The target is a polyketide cyclase/dehydrase from Amycolatopsis.

Target sequence: MTLTTPGRAETRTISVAAPPARVLEYLADPRHIPEWAPRFATAVDHDHDDIWRVQTEGGPQRVAVRVAADHGVVDVVSADAPNLGLFTRVVPNLTGAELIFSLFFPDGTDPSAVDAQMVVVGEELRAVRDRVESGR

Starting nanobody: EVQLLESGGGEVQPGGSLRLSCAASGFTFSKSLLSWYRQAPGKQREWVSVISDRGNTYYAESVKGRFTISRDNAKNTLYLQMSSLRAEDTAVYYCAKLRYKKVGQLEAYWGQGTLVTVKP

Co-folded model of the target and the binder:
């Protein structure tokens, strides 16, 4: 029997002036992660299957990049703790797209660190929007 | 080891200006996400501003237009220029360096803080 207790959840969104498929195409390629999440990743290399090695300031980490493009899903989660990471949904917003990033934080996480993370998430959302809208 | 030392706090009249500094060592300053937070007496610590390694800046709504964050990578120093100060800006101001513990999980290294008092 496992006790299930949710952590703190934070969600941020941005509207993108492009079809959802364009947003998904950009996000689904893990080699783009350093472009939109440079504070997390300086380099990304494929390891095996859906696992990628990410170079971070604190050393290398393995992430699982889980794509279900026909359902608007691109999750980037810790390989060792896959309930932690970035849970991404892309949905139609009329003729454009809405990009949705959700993150979950364990109990005891410093609220100020959560606030800081969500500032960075805002930057990441804008970086994806700007890259996609610039015709890529 | 990460070290952050804030300075420049003091007493000012409403409408006055102060410049806070944060001397940093023990990490690659030029590639770091740096931030200011503040804590007023009896209140929770709140975010004030952040500056990315590429120089992009973001501000809490309560300080936008009045505060300017900047960095000098040659001196490993973070700054907060505060102007049009108000009584509600009275707080201990903290410099912070942010780093990823895991994907989507930042943690902060805090300085000791510097007190800013805006007289009523």
């Amino acid at each position: 029997m496992t006790l299930t207790t949710p952590g703190r959840a934070e969600t941020r969104t941005i509207s993108v002036a492009a079809p959802p498929a364009r947003v998904l195409e950009y996000l689904a390629d893990p080699r783009h992660i350093p472009e939109w999440a440079p504070r997390f990743a300086t380099a990304v290399d494929h390891d095996h299957d859906d696992i990628w090695r990410v170079q971070t300031e604190g050393g290398p980490q393995r992430v699982a990049v889980r794509v279900a493009a026909d359902h608007g899903v691109v999750d980037v989660v810790s390989a060792d703790a896959p309930n932690l990471g970035l849970f991404t949904r892309v949905v139609p917003n009329l003729t454009g797209a809405e990009l949705i990033f959700s993150l979950f934080f364990p109990d005891g996480t410093d609220p100020s660190a959560v606030d800081a993370q969500m500032v960075v998430v805002g930057e990441e959302l804008r970086a994806v929007r700007d890259r996609v809208e610039s015709g890529r | 080891e990460v070290q952050l030392l804030e300075s420049g706090g003091g007493e000012v009249q409403p409408g006055g200006s102060l410049r806070l500094s944060c001397a940093a060592s023990g990490f690659t300053f030029s590639k770091s996400l740096l931030s200011w937070y503040r804590q007023a007496p009896g209140k929770q610590r709140e975010w004030v501003s952040v500056i990315s390694d590429r120089g992009n800046t973001y501000y809490a709504e309560s300080v936008k237009g009045r505060f300017t964050i900047s960095r000098d990578n040659a001196k490993n120093t973070l700054y907060l220029q505060m102007s049009s100060l108000r009584a509600e800006d009275t707080a201990v101001y903290y410099c912070a360096k942010l780093r990823y513990k895991k994907v989507g999980q930042l943690e902060a290294y805090w300085g000791q803080g510097t007190l800013v008092t805006v007289k009523p």

All structures and binding effects here are computed rather than measured, so they may be mistaken.

## V50→L/S52→T

Problem: The binder's V50 grazes target V119, and its S52 rests against target R39. Is V50→L/S52→T a stronger binder, a weaker binder, or no change?

Solution: A much stronger binder, by prediction. L50 packs against target A116, while T52 keeps the R39 contact. Slightly larger side chains probably fill the interface better, though neither mutation can be credited alone. This variant becomes the parent for those that follow.

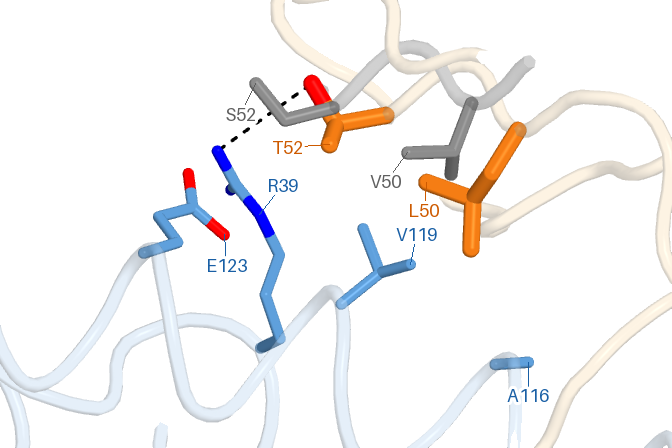
V50→L/S52→T near target R39, A116, V119 and E123, with old side chains gray, new ones orange and target residues blue. Dashes in these pictures mark polar contacts in a single prediction; the text follows the consensus of the predictions, so the two can differ.

## K102→G/Q105→Y

Problem: Binder K102 forms a salt bridge with target D80. Binder Q105 lies against target L84 and F105, hydrogen-bonds to the F104 backbone, and has a backbone hydrogen bond with Q117. Does K102→G/Q105→Y give better affinity than the parent has?

Solution: No, far poorer predicted affinity. Both new residues only brush the target, and binder V103 loses its backbone bond to target Q61. The missing polar contacts are a likely cause, with either mutation possibly to blame.

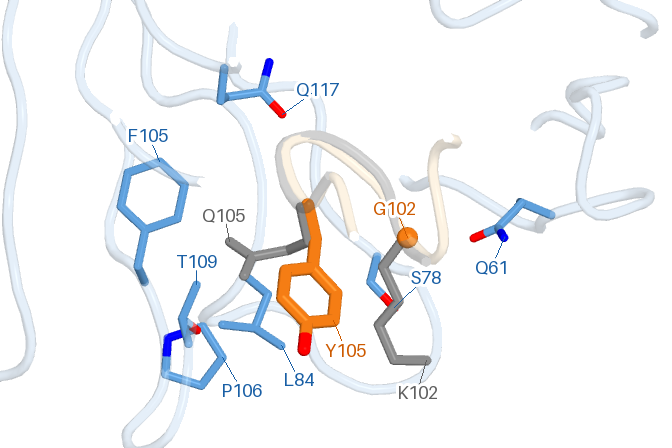
K102→G/Q105→Y with target Q61, L84, F105, P106 and Q117.

## Y58→K

Problem: Binder Y58, in CDR2, leans on target V119. What does Y58→K do to binding?

Solution: It weakens predicted binding. K58 still reaches V119 and binder T52 gains a hydrogen bond to target E123, but binder W47 and L98 lose their packing on target V119 and A116, respectively. An aromatic ring may support this nonpolar patch better than a flexible, charged chain.

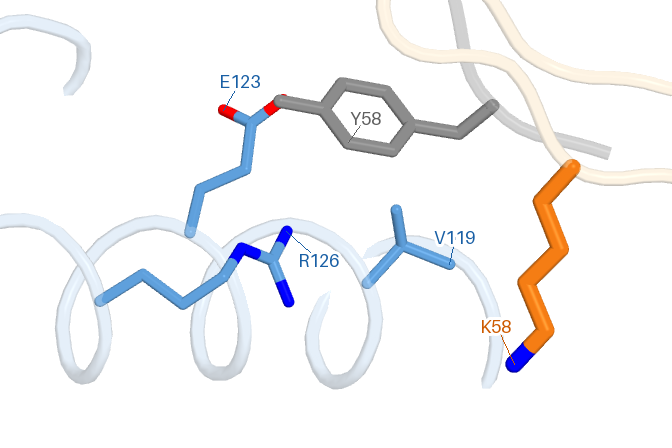
Y58→K beside target V119, E123 and R126.

## D53→P/Y58→L

Problem: Binder D53 makes a salt bridge with target R39, and binder Y58 touches target V119. Hypothetically, would D53→P/Y58→L make binding worse or better?

Solution: Much worse, in the prediction. The variant cannot be placed reliably on the target, so its contacts are unknown. Proline removes the charge that paired with R39 and may distort CDR2, but the leucine could also contribute.

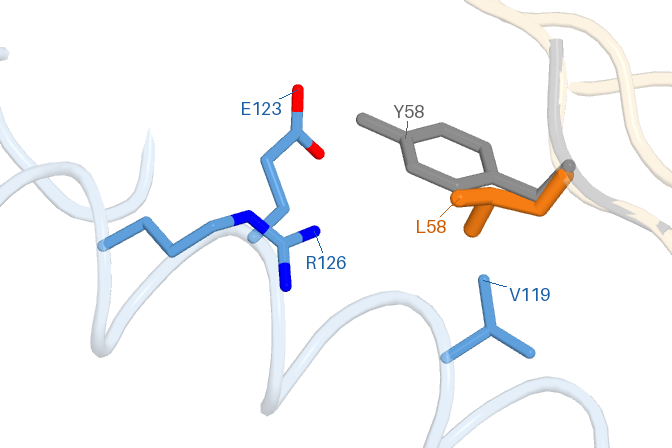
Y58→L, overlaid on the parent's pose, near target V119, E123 and R126.

## K101→I

Problem: Binder K101, in CDR3, has a backbone hydrogen bond with target Q61. If you tried K101→I, what would you anticipate?

Solution: Essentially no change in predicted binding, so the parent stays. I101 keeps that bond, which plausibly depends little on the side chain. Nearby contacts reshuffle, with binder Y100 switching its hydrogen bond from target Q117 to E124.

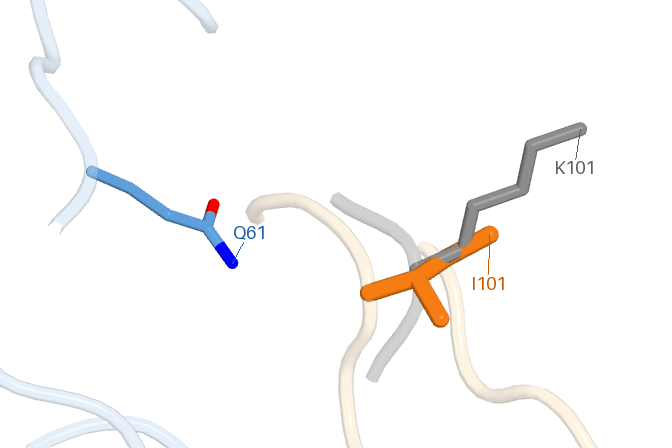
K101→I next to target Q61.

## L106→I

Problem: Binder L106 meets target Q117 through packing and a backbone hydrogen bond. L106→I: keep or toss?

Solution: Toss; predicted binding worsens. I106 retains both contacts and adds target V120, but binder Q105 loses its backbone bond to Q117. Isoleucine branches closer to the main chain, which may nudge its neighbor out of position.

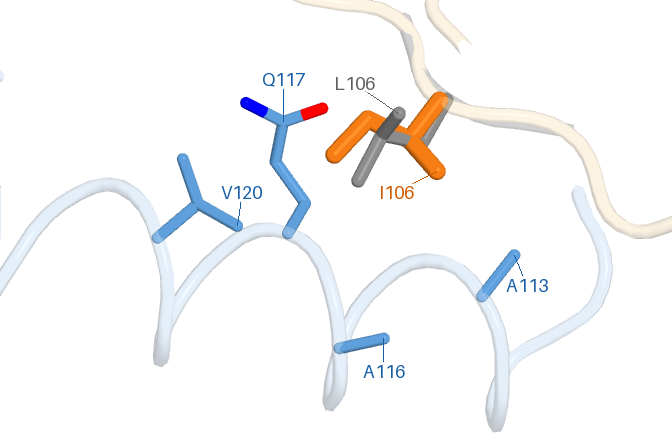
L106→I among target A113, A116, Q117 and V120.

## T52→Q/K102→N

Problem: Binder T52 sits against target R39, and binder K102 pairs with target D80. Which bin fits T52→Q/K102→N: stronger, weaker, or no change?

Solution: Weaker, as modelled. Q52 keeps the R39 contact and hydrogen-bonds to target E123, while N102 only skims the surface. Losing the salt bridge may outweigh the new bond, though the two mutations' effects cannot be separated.

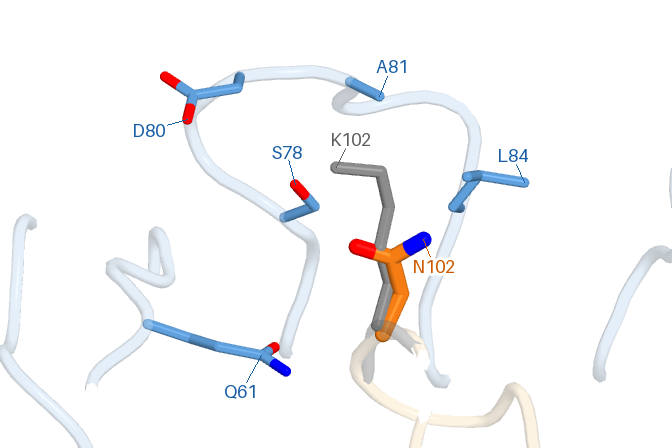
K102→N with target Q61, S78, D80 and L84.

## Q105→K

Problem: Binder Q105 packs against target L84 and F105 and hydrogen-bonds with F104 and Q117. Does Q105→K improve on the parent's affinity?

Solution: No, predicted affinity is far poorer, and no dependable pose emerges. Glutamine's neutral amide can both donate and accept hydrogen bonds. Lysine only donates, and its charge is probably unwelcome beside these nonpolar residues.

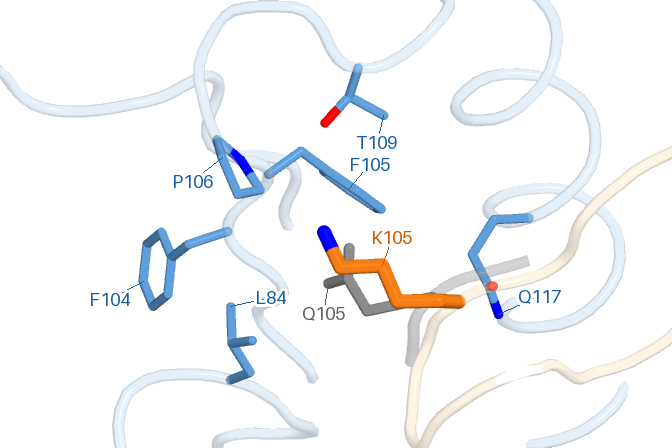
Q105→K near target L84, F104, F105 and Q117.

## R54→W

Problem: Binder R54, in CDR2, lies close to another positive charge, target R39. How does R54→W affect binding?

Solution: Predicted binding holds steady, and the parent stays. W54 removes the like-charge pairing but makes only glancing contact with R39. Relieving that repulsion with a bulky neutral group apparently buys little.

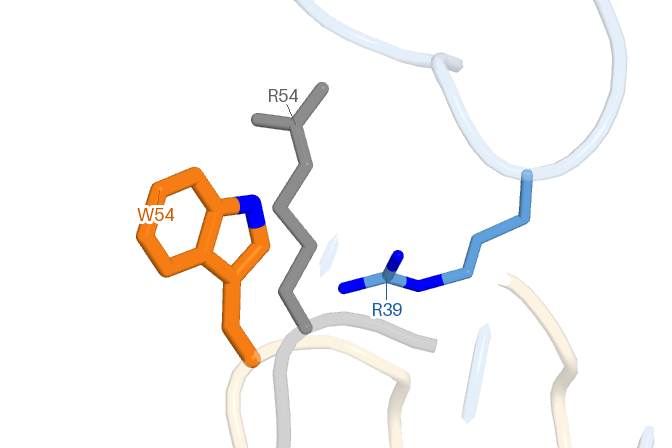
R54→W beside target R39.

## L33→I/Y100→W

Problem: Binder L33, in CDR1, touches target R39. Binder Y100 nestles against target R39, F40 and Q117, hydrogen-bonding to the last. Would L33→I/Y100→W make binding worse or better?

Solution: Far worse, by prediction, with the binder's placement left uncertain. Tryptophan is bulkier than tyrosine and lacks its hydroxyl, so it may not suit this site. The isoleucine could share the blame.

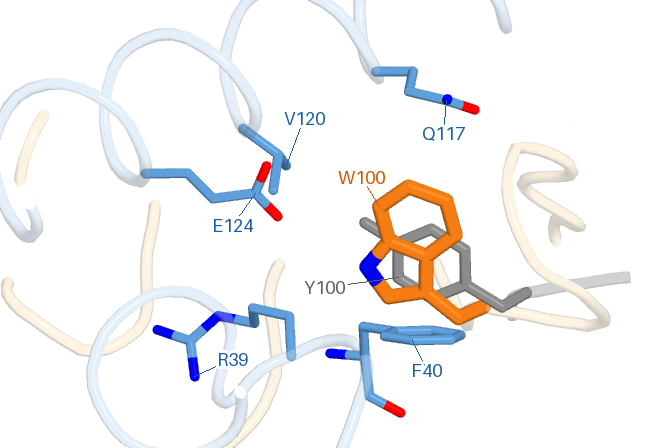
Y100→W among target R39, F40, Q117, V120 and E124.

## S32→T/G104→R

Problem: Binder S32 brushes target E57, and binder G104 lightly touches target L103, F105 and Q117. What would you expect from S32→T/G104→R?

Solution: A decline in computed binding. T32 has no consistent contact. R104 packs against target F40, G85 and L86, with a backbone bond to Q117 and a salt bridge to E124. However, binder V103 loses its backbone bond to target Q61 and its packing on V77. The arginine may win its contacts by displacing the loop.

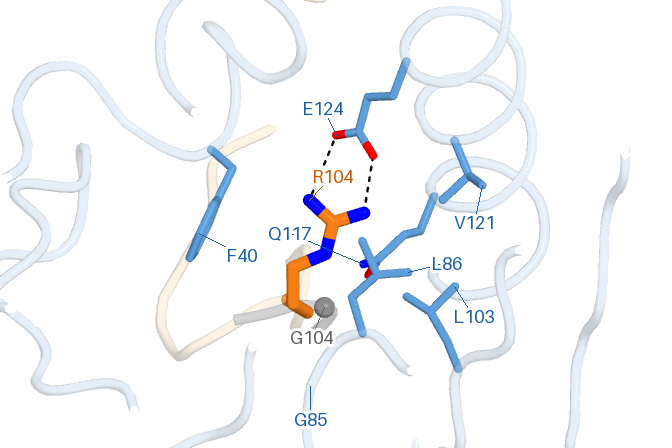
G104→R with target F40, G85, L86, Q117 and E124.

## R54→D

Problem: Binder R54 still faces the like charge of target R39. R54→D: keep or toss?

Solution: Keep; predicted binding improves greatly. D54 forms a salt bridge with R39, as binder D53 already does. Since tryptophan here changed little, the gain probably comes from adding attraction more than from removing repulsion. The parent now carries V50→L/S52→T/R54→D.

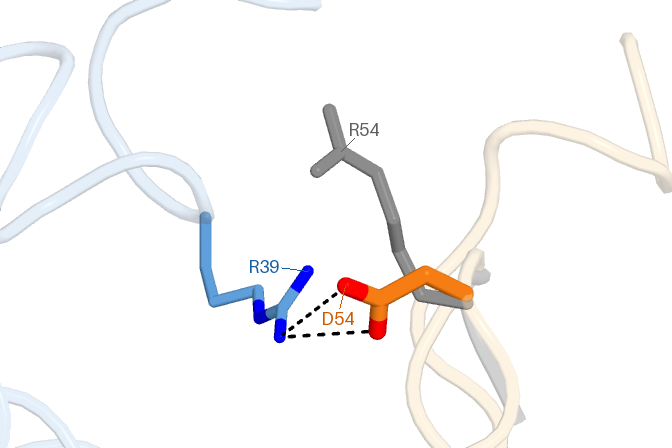
R54→D beside target R39.

## Q105→G

Problem: In this parent, binder Q105 rests on target F105 and hydrogen-bonds with F104 and Q117. Sort Q105→G: stronger binder, weaker binder, or no change?

Solution: A much weaker binder, as predicted. G105 retains only a faint contact with Q117, and binder D54 ends up near the like charge of target E123. With lysine also faring badly, the site seems to need glutamine's particular shape and hydrogen bonding.

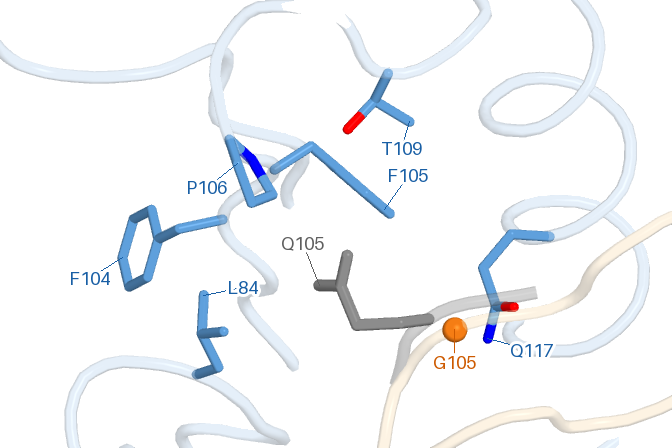
Q105→G near target L84, F104, F105 and Q117.

## L106→K

Problem: Binder L106 now packs against target A116 and Q117, with a backbone bond to the latter. Does L106→K give better affinity than the parent has?

Solution: No, far poorer predicted affinity, and no trustworthy pose. A charge is probably costly to bury against this helix. Even isoleucine fell short, suggesting that shape matters along with nonpolar character.

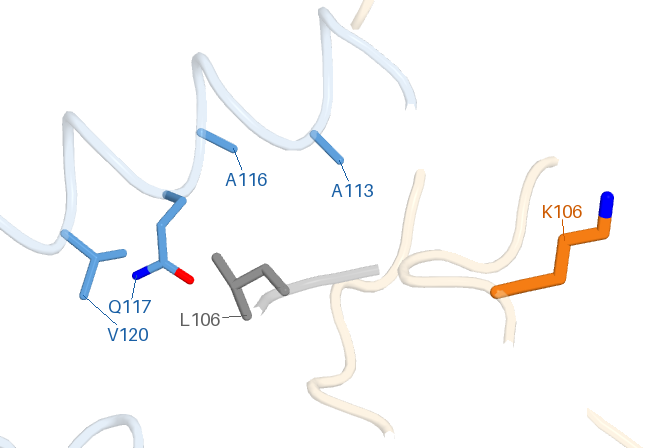
L106→K, overlaid on the parent's pose, among target A113, A116, Q117 and V120.

## K97→Q/Y100→T

Problem: Binder K97 forms a salt bridge with target E57, while binder Y100 contacts target R39, F40 and Q117. What does K97→Q/Y100→T do to binding?

Solution: It sharply weakens predicted binding. Q97 holds E57 through a hydrogen bond only. T100 touches target F40 and T56 but gives up R39 and Q117. The lost charge pair and the missing ring may both matter.

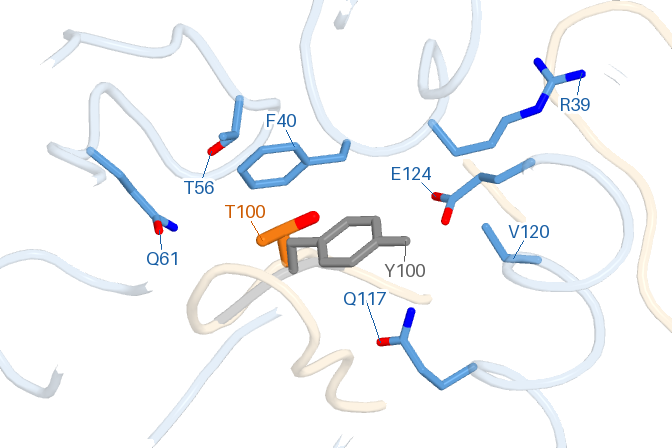
Y100→T with target R39, F40, T56 and Q117.

## L33→F

Problem: Binder L33 just grazes target V120 in this parent. Hypothetically, would L33→F make binding worse or better?

Solution: Much worse, as modelled. F33 presses against target R39, V120 and E123, but binder N56 and Y58 lose their hydrogen bonds to E123, which now lies near the binder's negative D54. The larger ring probably disrupts this polar network.

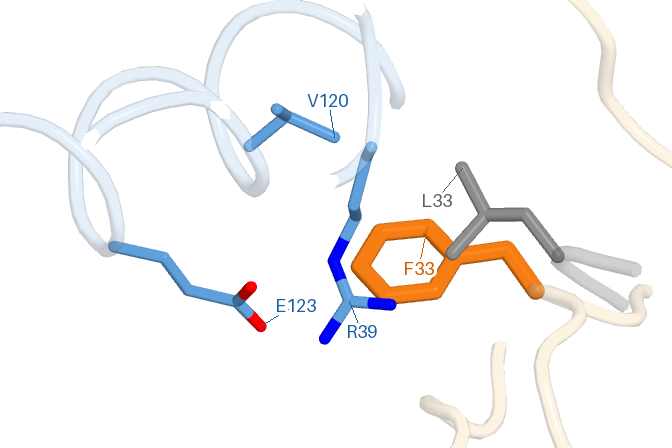
L33→F against target R39, V120 and E123.

## What this target wants

The best design overall carries V50→L/S52→T/R54→D. It has a confidently modelled interface and is predicted to bind far better than the start.

Final sequence: EVQLLESGGGEVQPGGSLRLSCAASGFTFSKSLLSWYRQAPGKQREWVSLITDDGNTYYAESVKGRFTISRDNAKNTLYLQMSSLRAEDTAVYYCAKLRYKKVGQLEAYWGQGTLVTVKP

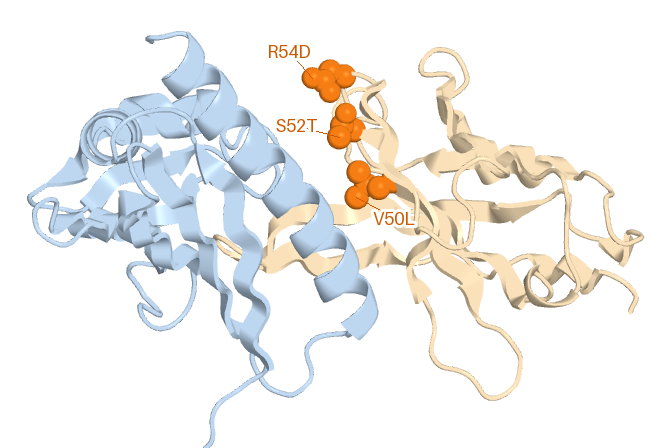
The final complex, with the target pale blue, the binder pale orange and the side chains of V50→L/S52→T/R54→D as orange spheres.

In the binder's CDR2, the predictions favor aspartates at 53 and 54 facing target R39, leucine at 50 together with threonine at 52, and tyrosine at 58 against target V119 and E123.

In CDR3, they favor glutamine at 105 for the target's F104 backbone and leucine at 106 against the target helix at A116 and Q117. Lysine at 97 for target E57, tyrosine at 100 for target R39, F40 and Q117, and glycine at 104 also look preferred, though each was changed only alongside another mutation. Binder V103, never mutated, fills a patch around target F40, V63 and V77, while position 101 tolerates isoleucine.

The predictions argue against lysine at binder positions 58, 105 and 106, removing the side chain at 105, and a bulky ring at 33. They also caution against side chains that gain new contacts at the expense of their neighbors' hydrogen bonds and packing.